# Designing a minibinder against an Arthrobacter ABM domain-containing protein

The target is an ABM domain-containing protein from Arthrobacter.

Target sequence: MRSSCWSDVPLPRKKPKLILEHATLTIRPDGHEAFLAAFPQIRAHLVASRGCRSVDLYPSVDREDVYLLRVAWDTLEDHTEVFPGSEHGRAVLAELQDHVQSLDIVHFGGVPVSTSA

Starting binder sequence: NMFERTFNTIREYYAELEGLTSLTAKDRWILAVVLTYVRVFLRALRAVVAANARNNSPQGRQLRYYLREIERMLRELERLKRDDARARQ

All structures and binding effects described here are predicted by computation, not measured in a laboratory.

## Round 1

Problem: What happens when the binder takes two mutations, glutamate 12 to alanine in helix 1 and lysine 26 to leucine in helix 2?

Solution: The variant comes out behind in the prediction. In the parent sequence, Glu12 forms a salt bridge with target Arg90, and Lys26 rests against target Gln97. The variant cannot be placed reliably on the target, and neither mutation can be blamed alone.

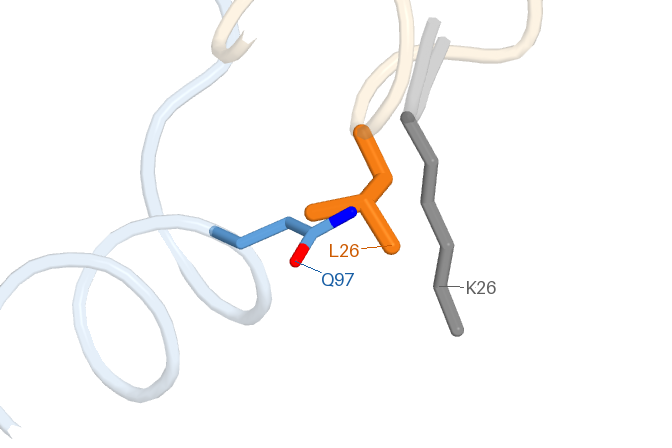
Lysine 26 to leucine near target Gln97, overlaid on the parent's pose, with the old side chain gray, the new one orange and target residues blue. In every panel, a dashed line is a polar contact in that particular model; the discussion ignores those that don't recur across predictions.

## Round 2

Problem: How does the binder fare with just glutamate 12 to serine?

Solution: Predicted affinity decreases, and the parent sequence stays. The binding pose is again uncertain, but serine is short and uncharged, which suggests that the salt bridge to target Arg90 matters.

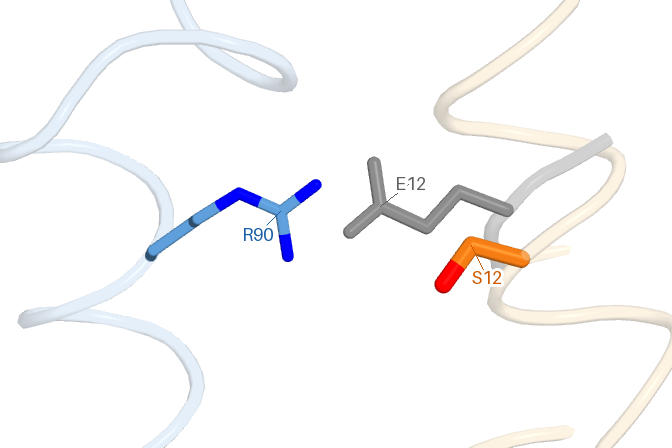
Glutamate 12 to serine, beside target Arg90.

## Round 3

Problem: What is the effect of tyrosine 13 to glutamine in binder helix 1?

Solution: The mutation is predicted to be damaging. Binder Tyr13 hydrogen-bonds to the backbone of target Pro84 and lies against that proline and Leu93. Glutamine probably cannot replace the ring's broad nonpolar surface, though there is no dependable pose to confirm this.

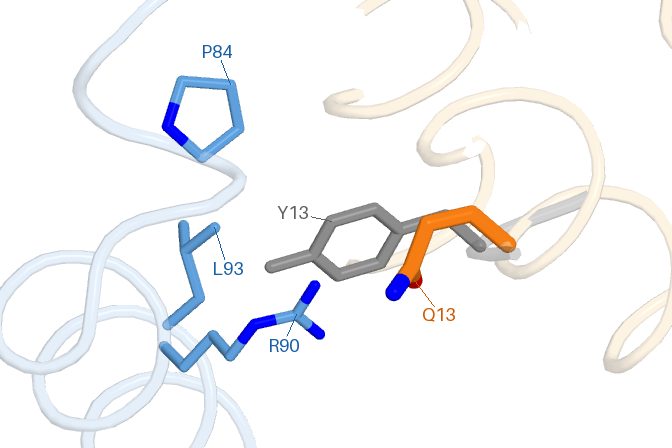
Tyrosine 13 to glutamine, overlaid on the parent's pose, with target Pro84, Arg90 and Leu93.

## Round 4

Problem: What follows from alanine 44 to arginine in binder helix 2?

Solution: Predicted affinity increases greatly, and this variant becomes the parent sequence. Alanine has no consistent contact, whereas the long, positive arginine lies against target Glu77 and Glu81 and forms salt bridges with both. The binder also shifts: its Thr6 hydrogen-bonds to target Glu81, its Phe41 meets the same glutamate, and its Thr9 reaches target Gly85. Complementing this acidic patch likely drives the gain.

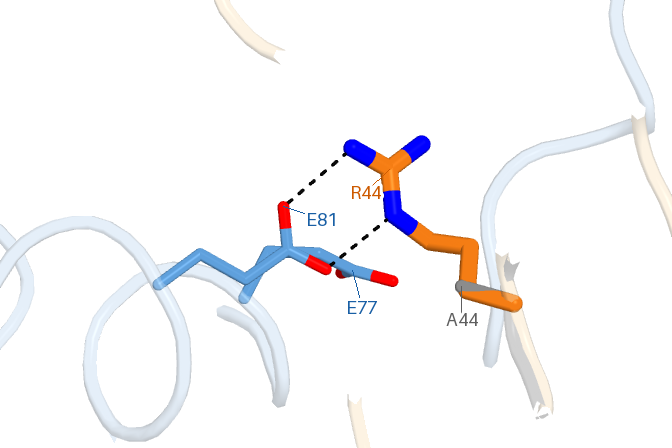
Alanine 44 to arginine with target Glu77 and Glu81, the old binder superimposed on the new pose.

## Round 5

Problem: What does arginine 44 to glutamate do at the same binder position?

Solution: It is predicted to destabilize the complex severely, so arginine stays. Glu44 finds a salt bridge with target Lys14 but brings negative charge close to target Glu77 and Glu81. Binder Met2 now touches Glu81, while binder Thr6 loses its hydrogen bond there. Repulsion appears to outweigh the new contacts.

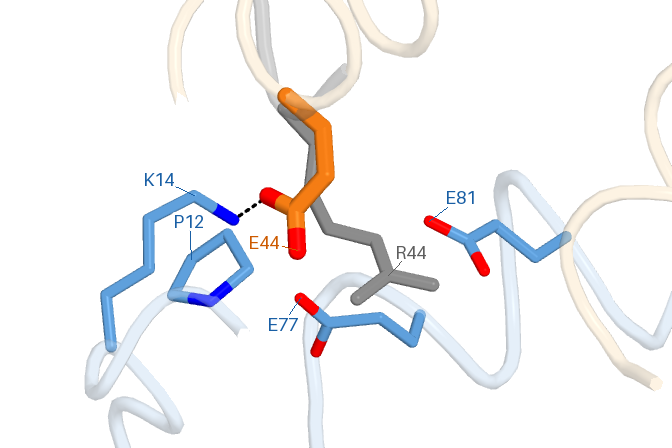
Arginine 44 to glutamate, among target Pro12, Lys14, Glu77 and Glu81.

## Round 6

Problem: How does the binder respond to valine 40 to alanine in helix 2, together with glycine 60 to valine in helix 3?

Solution: The modelled interface improves, and both mutations enter the parent sequence. Ala40 keeps valine's contact with target Thr80 but gives up Leu76. Val60 meets target Val9, where glycine had no lasting contact, and binder Phe3 gains target Leu11. Added hydrophobic packing may explain the result, but the mutations' contributions cannot be separated.

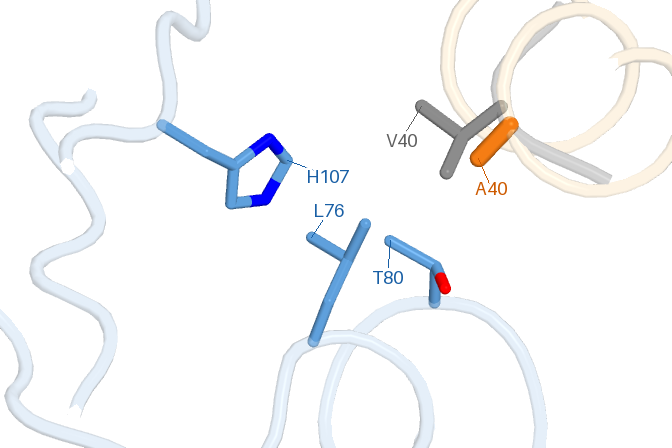
Valine 40 to alanine, with target Leu76, Thr80 and His107.

## Round 7

Problem: What comes of phenylalanine 3 to isoleucine in binder helix 1?

Solution: The mutation is predicted to be tolerated, with no gain to carry forward. Phe3 sits against target Trp6 and Leu11, while isoleucine holds neither. Binder Val48 also loses target Pro12, and binder Gln59 loses Trp6, so these contacts seem to contribute little.

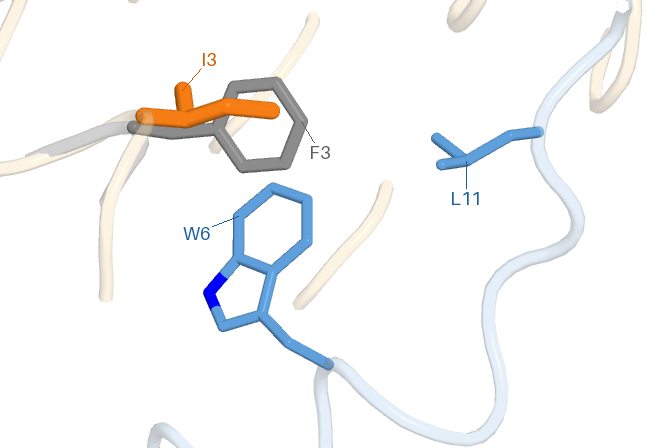
Phenylalanine 3 to isoleucine, near target Trp6 and Leu11.

## Round 8

Problem: What if binder helix 1 carries both threonine 9 to leucine and glutamate 12 to aspartate?

Solution: The modelled interface deteriorates sharply. Leu9 retains threonine's contacts with target Pro84 and Gly85, but Asp12 loses the salt bridge to target Arg90, and binder Tyr13 comes away from target Pro84 and Leu93. Aspartate has glutamate's charge but may be too short, although the bulkier leucine could also be responsible.

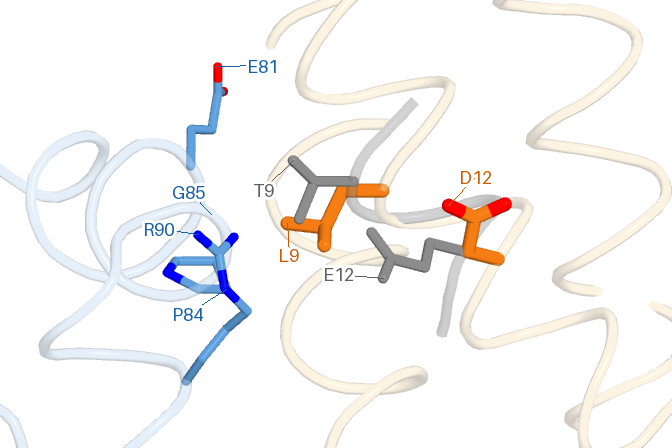
Threonine 9 to leucine and glutamate 12 to aspartate, with target Glu81, Pro84, Gly85 and Arg90.

## Round 9

Problem: How does arginine 44 to methionine affect the binder?

Solution: Predicted affinity decreases steeply. Methionine only grazes target Glu81, losing the salt bridge and the contact with target Glu77. Binder Thr6 loses its hydrogen bond to Glu81, and binder Phe41 its packing there. With alanine, glutamate and methionine all far behind arginine, the position seems to need positive charge as well as reach.

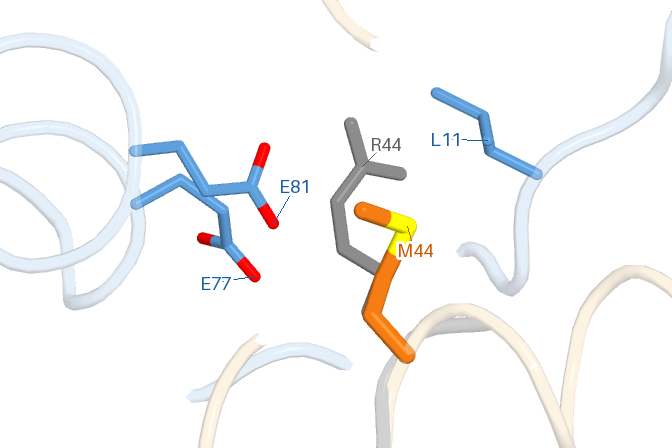
Arginine 44 to methionine, beside target Leu11, Glu77 and Glu81.

## Round 10

Problem: What results from threonine 6 to arginine in binder helix 1, combined with alanine 32 to tyrosine in helix 2?

Solution: The pair comes out far behind in the prediction. Arg6 trades threonine's hydrogen bond to target Glu81 for a salt bridge and hydrogen-bonds to target Thr80. Tyr32 keeps target Leu103 and adds Ser102. However, binder Phe3, Phe41 and Arg44 lose packing against target Trp6, Glu81 and Glu77, respectively. Either larger side chain may disturb the wider fit.

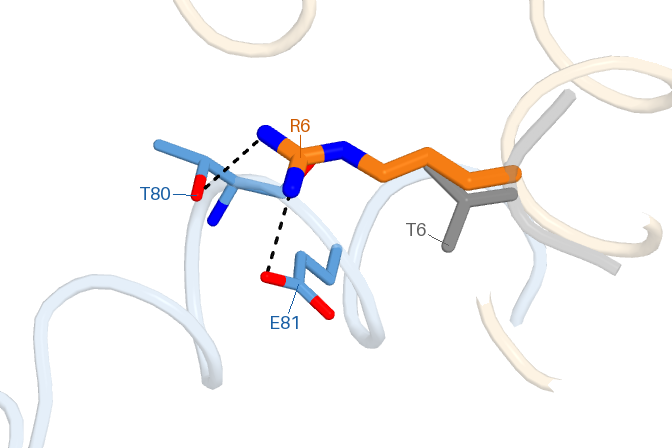
Threonine 6 to arginine, with target Thr80 and Glu81.

## Round 11

Problem: What does tyrosine 37 to methionine do in binder helix 2?

Solution: Predicted affinity is about the same, and the parent sequence keeps tyrosine. Tyr37 hydrogen-bonds to target His79 and touches His79, Thr80 and Pro84; methionine retains only Pro84. The hydrogen bond therefore appears dispensable.

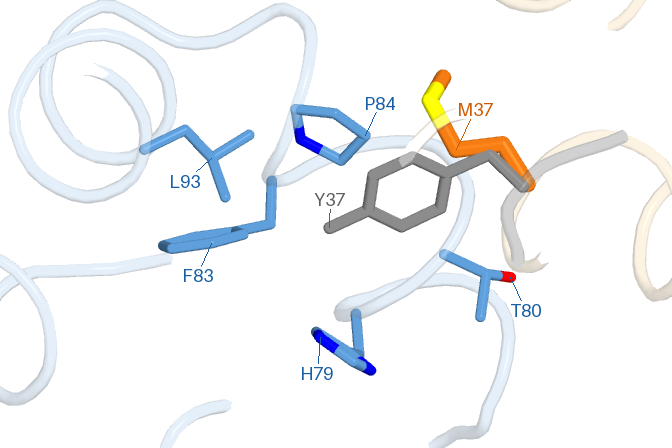
Tyrosine 37 to methionine, among target His79, Thr80, Phe83, Pro84 and Leu93.

## Round 12

Problem: One turn along that binder helix, what is the effect of phenylalanine 41 to proline?

Solution: The mutation is predicted to be highly damaging. Position 41 still touches target Glu81, but contacts rearrange elsewhere: binder Tyr13 loses target Leu93, and binder Arg44 no longer lies against Glu81. Proline lacks the backbone NH used in helical hydrogen bonding, so it probably distorts helix 2.

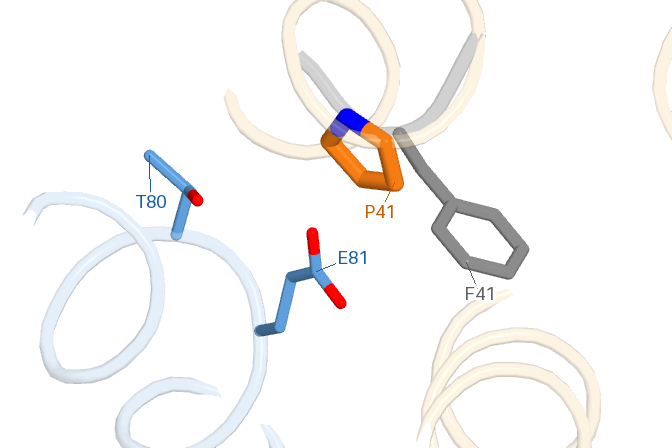
Phenylalanine 41 to proline, near target Thr80 and Glu81.

## Round 13

Problem: How does the binder fare with tyrosine 13 to isoleucine?

Solution: The modelled interface deteriorates. Isoleucine keeps neither tyrosine's packing against target Pro84 and Leu93 nor its hydrogen bond to the Pro84 backbone. Since polar glutamine also falls behind, the site seems to favor tyrosine's combination of a large ring and a hydroxyl at its tip.

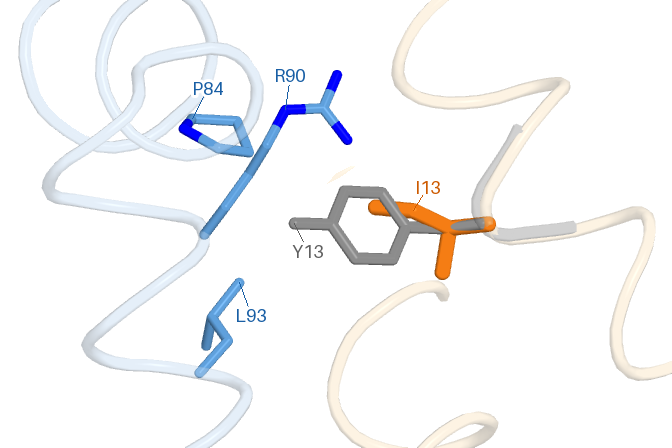
Tyrosine 13 to isoleucine, with target Pro84, Arg90 and Leu93.

## Round 14

Problem: What happens with tryptophan 29 to valine in binder helix 2?

Solution: The mutation is predicted to stabilize the complex and joins the parent sequence. Valine keeps target Leu96, Gln97 and Val100, giving up Leu93, Leu103 and a hydrogen bond to the Leu93 backbone. Meanwhile, binder Lys26 gains a backbone hydrogen bond to target Gln97 and binder Ile30 reaches Leu93, though binder Tyr37 leaves target His79. A smaller side chain may let this end of the helix settle more comfortably.

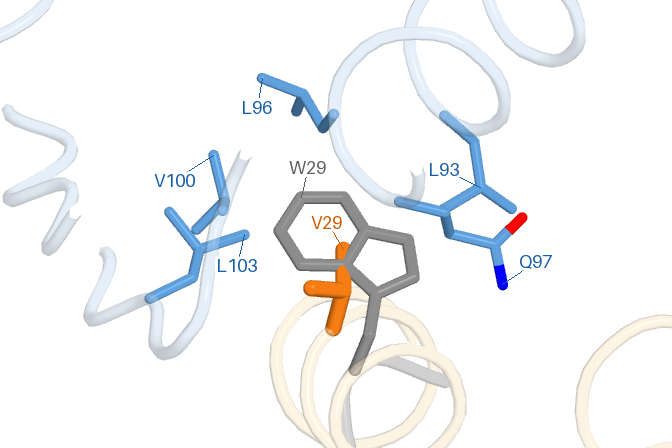
Tryptophan 29 to valine, among target Leu93, Leu96, Gln97, Val100 and Leu103.

## Round 15

Problem: What follows from valine 29 to tyrosine in the binder?

Solution: This variant comes out behind in the prediction, so valine stays. Tyrosine restores tryptophan's contacts, including the hydrogen bond to target Leu93, but binder Lys26 and Ile30 lose what they just gained. Both aromatic residues touch more of the target yet trail valine, suggesting that bulk here compromises the surrounding fit.

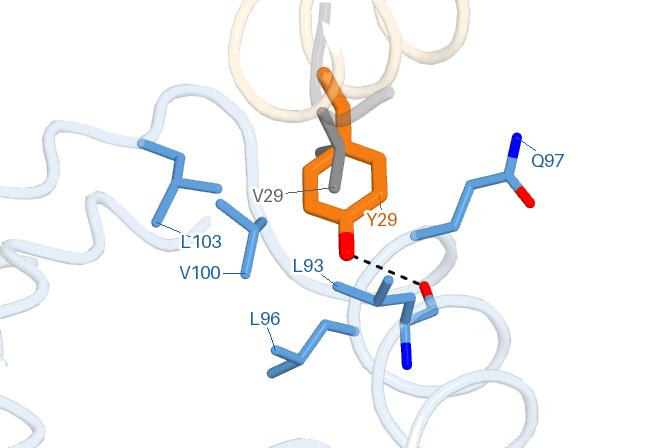
Valine 29 to tyrosine, among target Leu93, Leu96, Gln97, Val100 and Leu103.

## Round 16

Problem: What comes of threonine 36 to serine in binder helix 2?

Solution: Predicted affinity hardly changes, and threonine is retained. Both residues touch target Ile105, so threonine's extra methyl group seems unnecessary. New contacts from binder Ala25 and Arg28 to target Gln101 bring no evident advantage.

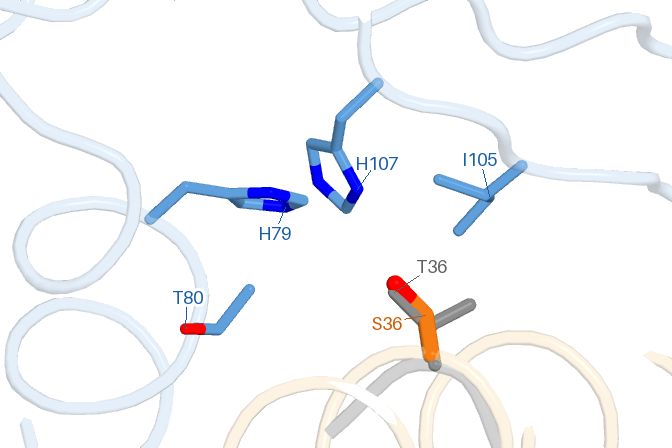
Threonine 36 to serine, with target His79, Thr80, Ile105 and His107.

## Round 17

Problem: How does the binder respond to glutamate 16 to proline in helix 1, plus isoleucine 30 to alanine in helix 2?

Solution: The pair is predicted to be tolerated, but is not carried forward. Position 16 has no persistent target contact before or after. Ala30 only brushes target Leu93 and Gln97, where isoleucine packs. A new hydrogen bond from binder Arg28 to the backbone of target Gln101 may compensate.

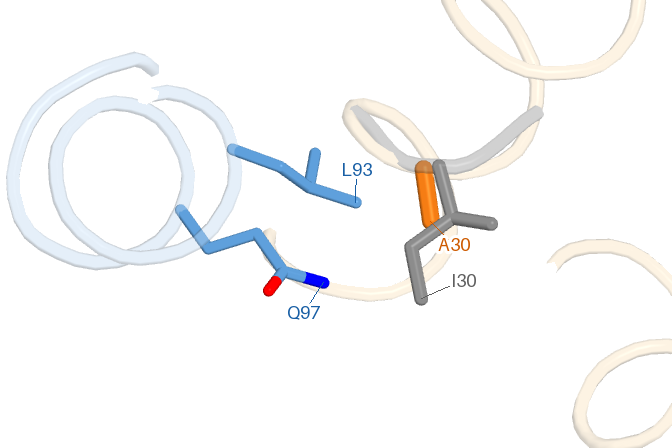
Isoleucine 30 to alanine, beside target Leu93 and Gln97.

## Round 18

Problem: What is the effect of tyrosine 37 to isoleucine in the binder?

Solution: The variant comes out level in the prediction, leaving the parent sequence unchanged. Isoleucine loses target Thr80 but, like methionine, keeps Pro84. Nonpolar contact with that proline may be enough here.

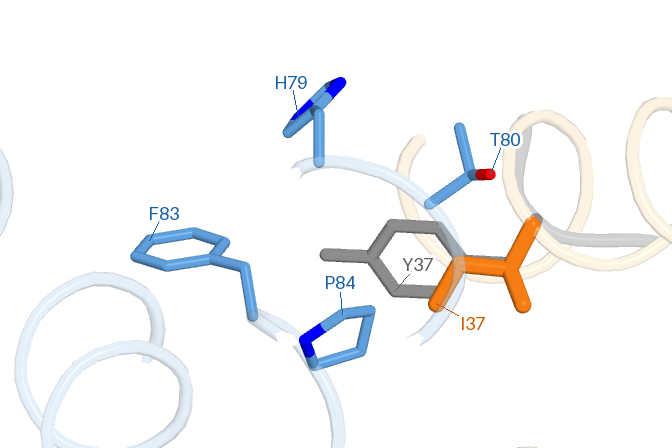
Tyrosine 37 to isoleucine, with target His79, Thr80, Phe83 and Pro84.

## Round 19

Problem: What does glutamine 62 to methionine do in binder helix 3?

Solution: The mutation is predicted to be neutral and is not kept. Glutamine only skims target Trp6 and methionine makes no stable contact, consistent with a position at the fringe of the interface.

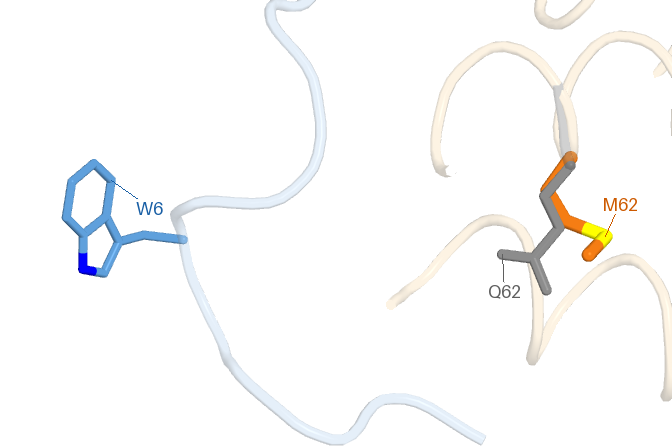
Glutamine 62 to methionine, near target Trp6.

## What the target wants from a binder

The best design comes from round 14 and finishes far ahead of the start in the prediction, with a confidently modelled interface. It carries tryptophan 29 to valine, valine 40 to alanine, alanine 44 to arginine and glycine 60 to valine.

Final binder sequence: NMFERTFNTIREYYAELEGLTSLTAKDRVILAVVLTYVRAFLRRLRAVVAANARNNSPQVRQLRYYLREIERMLRELERLKRDDARARQ

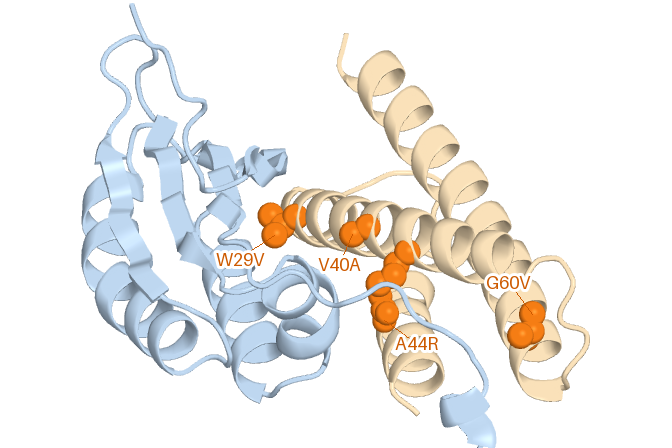
The final complex, with the target pale blue, the binder pale orange and side chains that differ from the start as orange spheres.

Above all, the predictions favor a long, positive side chain at binder position 44, where arginine faces target Glu77 and Glu81. They also favor glutamate at binder position 12, opposite target Arg90, and tyrosine at 13, against target Pro84 and Leu93. At binder position 29, compact valine suits target Leu96, Gln97 and Val100. Binder Ala40 and Val60 are favored as a pair, while positions 3, 16, 30, 36, 37 and 62 accept the substitutions tried.

In the binder, the predictions argue against neutral or acidic residues at 44, shorter side chains at 12, loss of the tyrosine at 13, aromatic bulk at 29 and proline at 41. They also disfavor pairing Arg6 with Tyr32, where added local contacts come with losses elsewhere.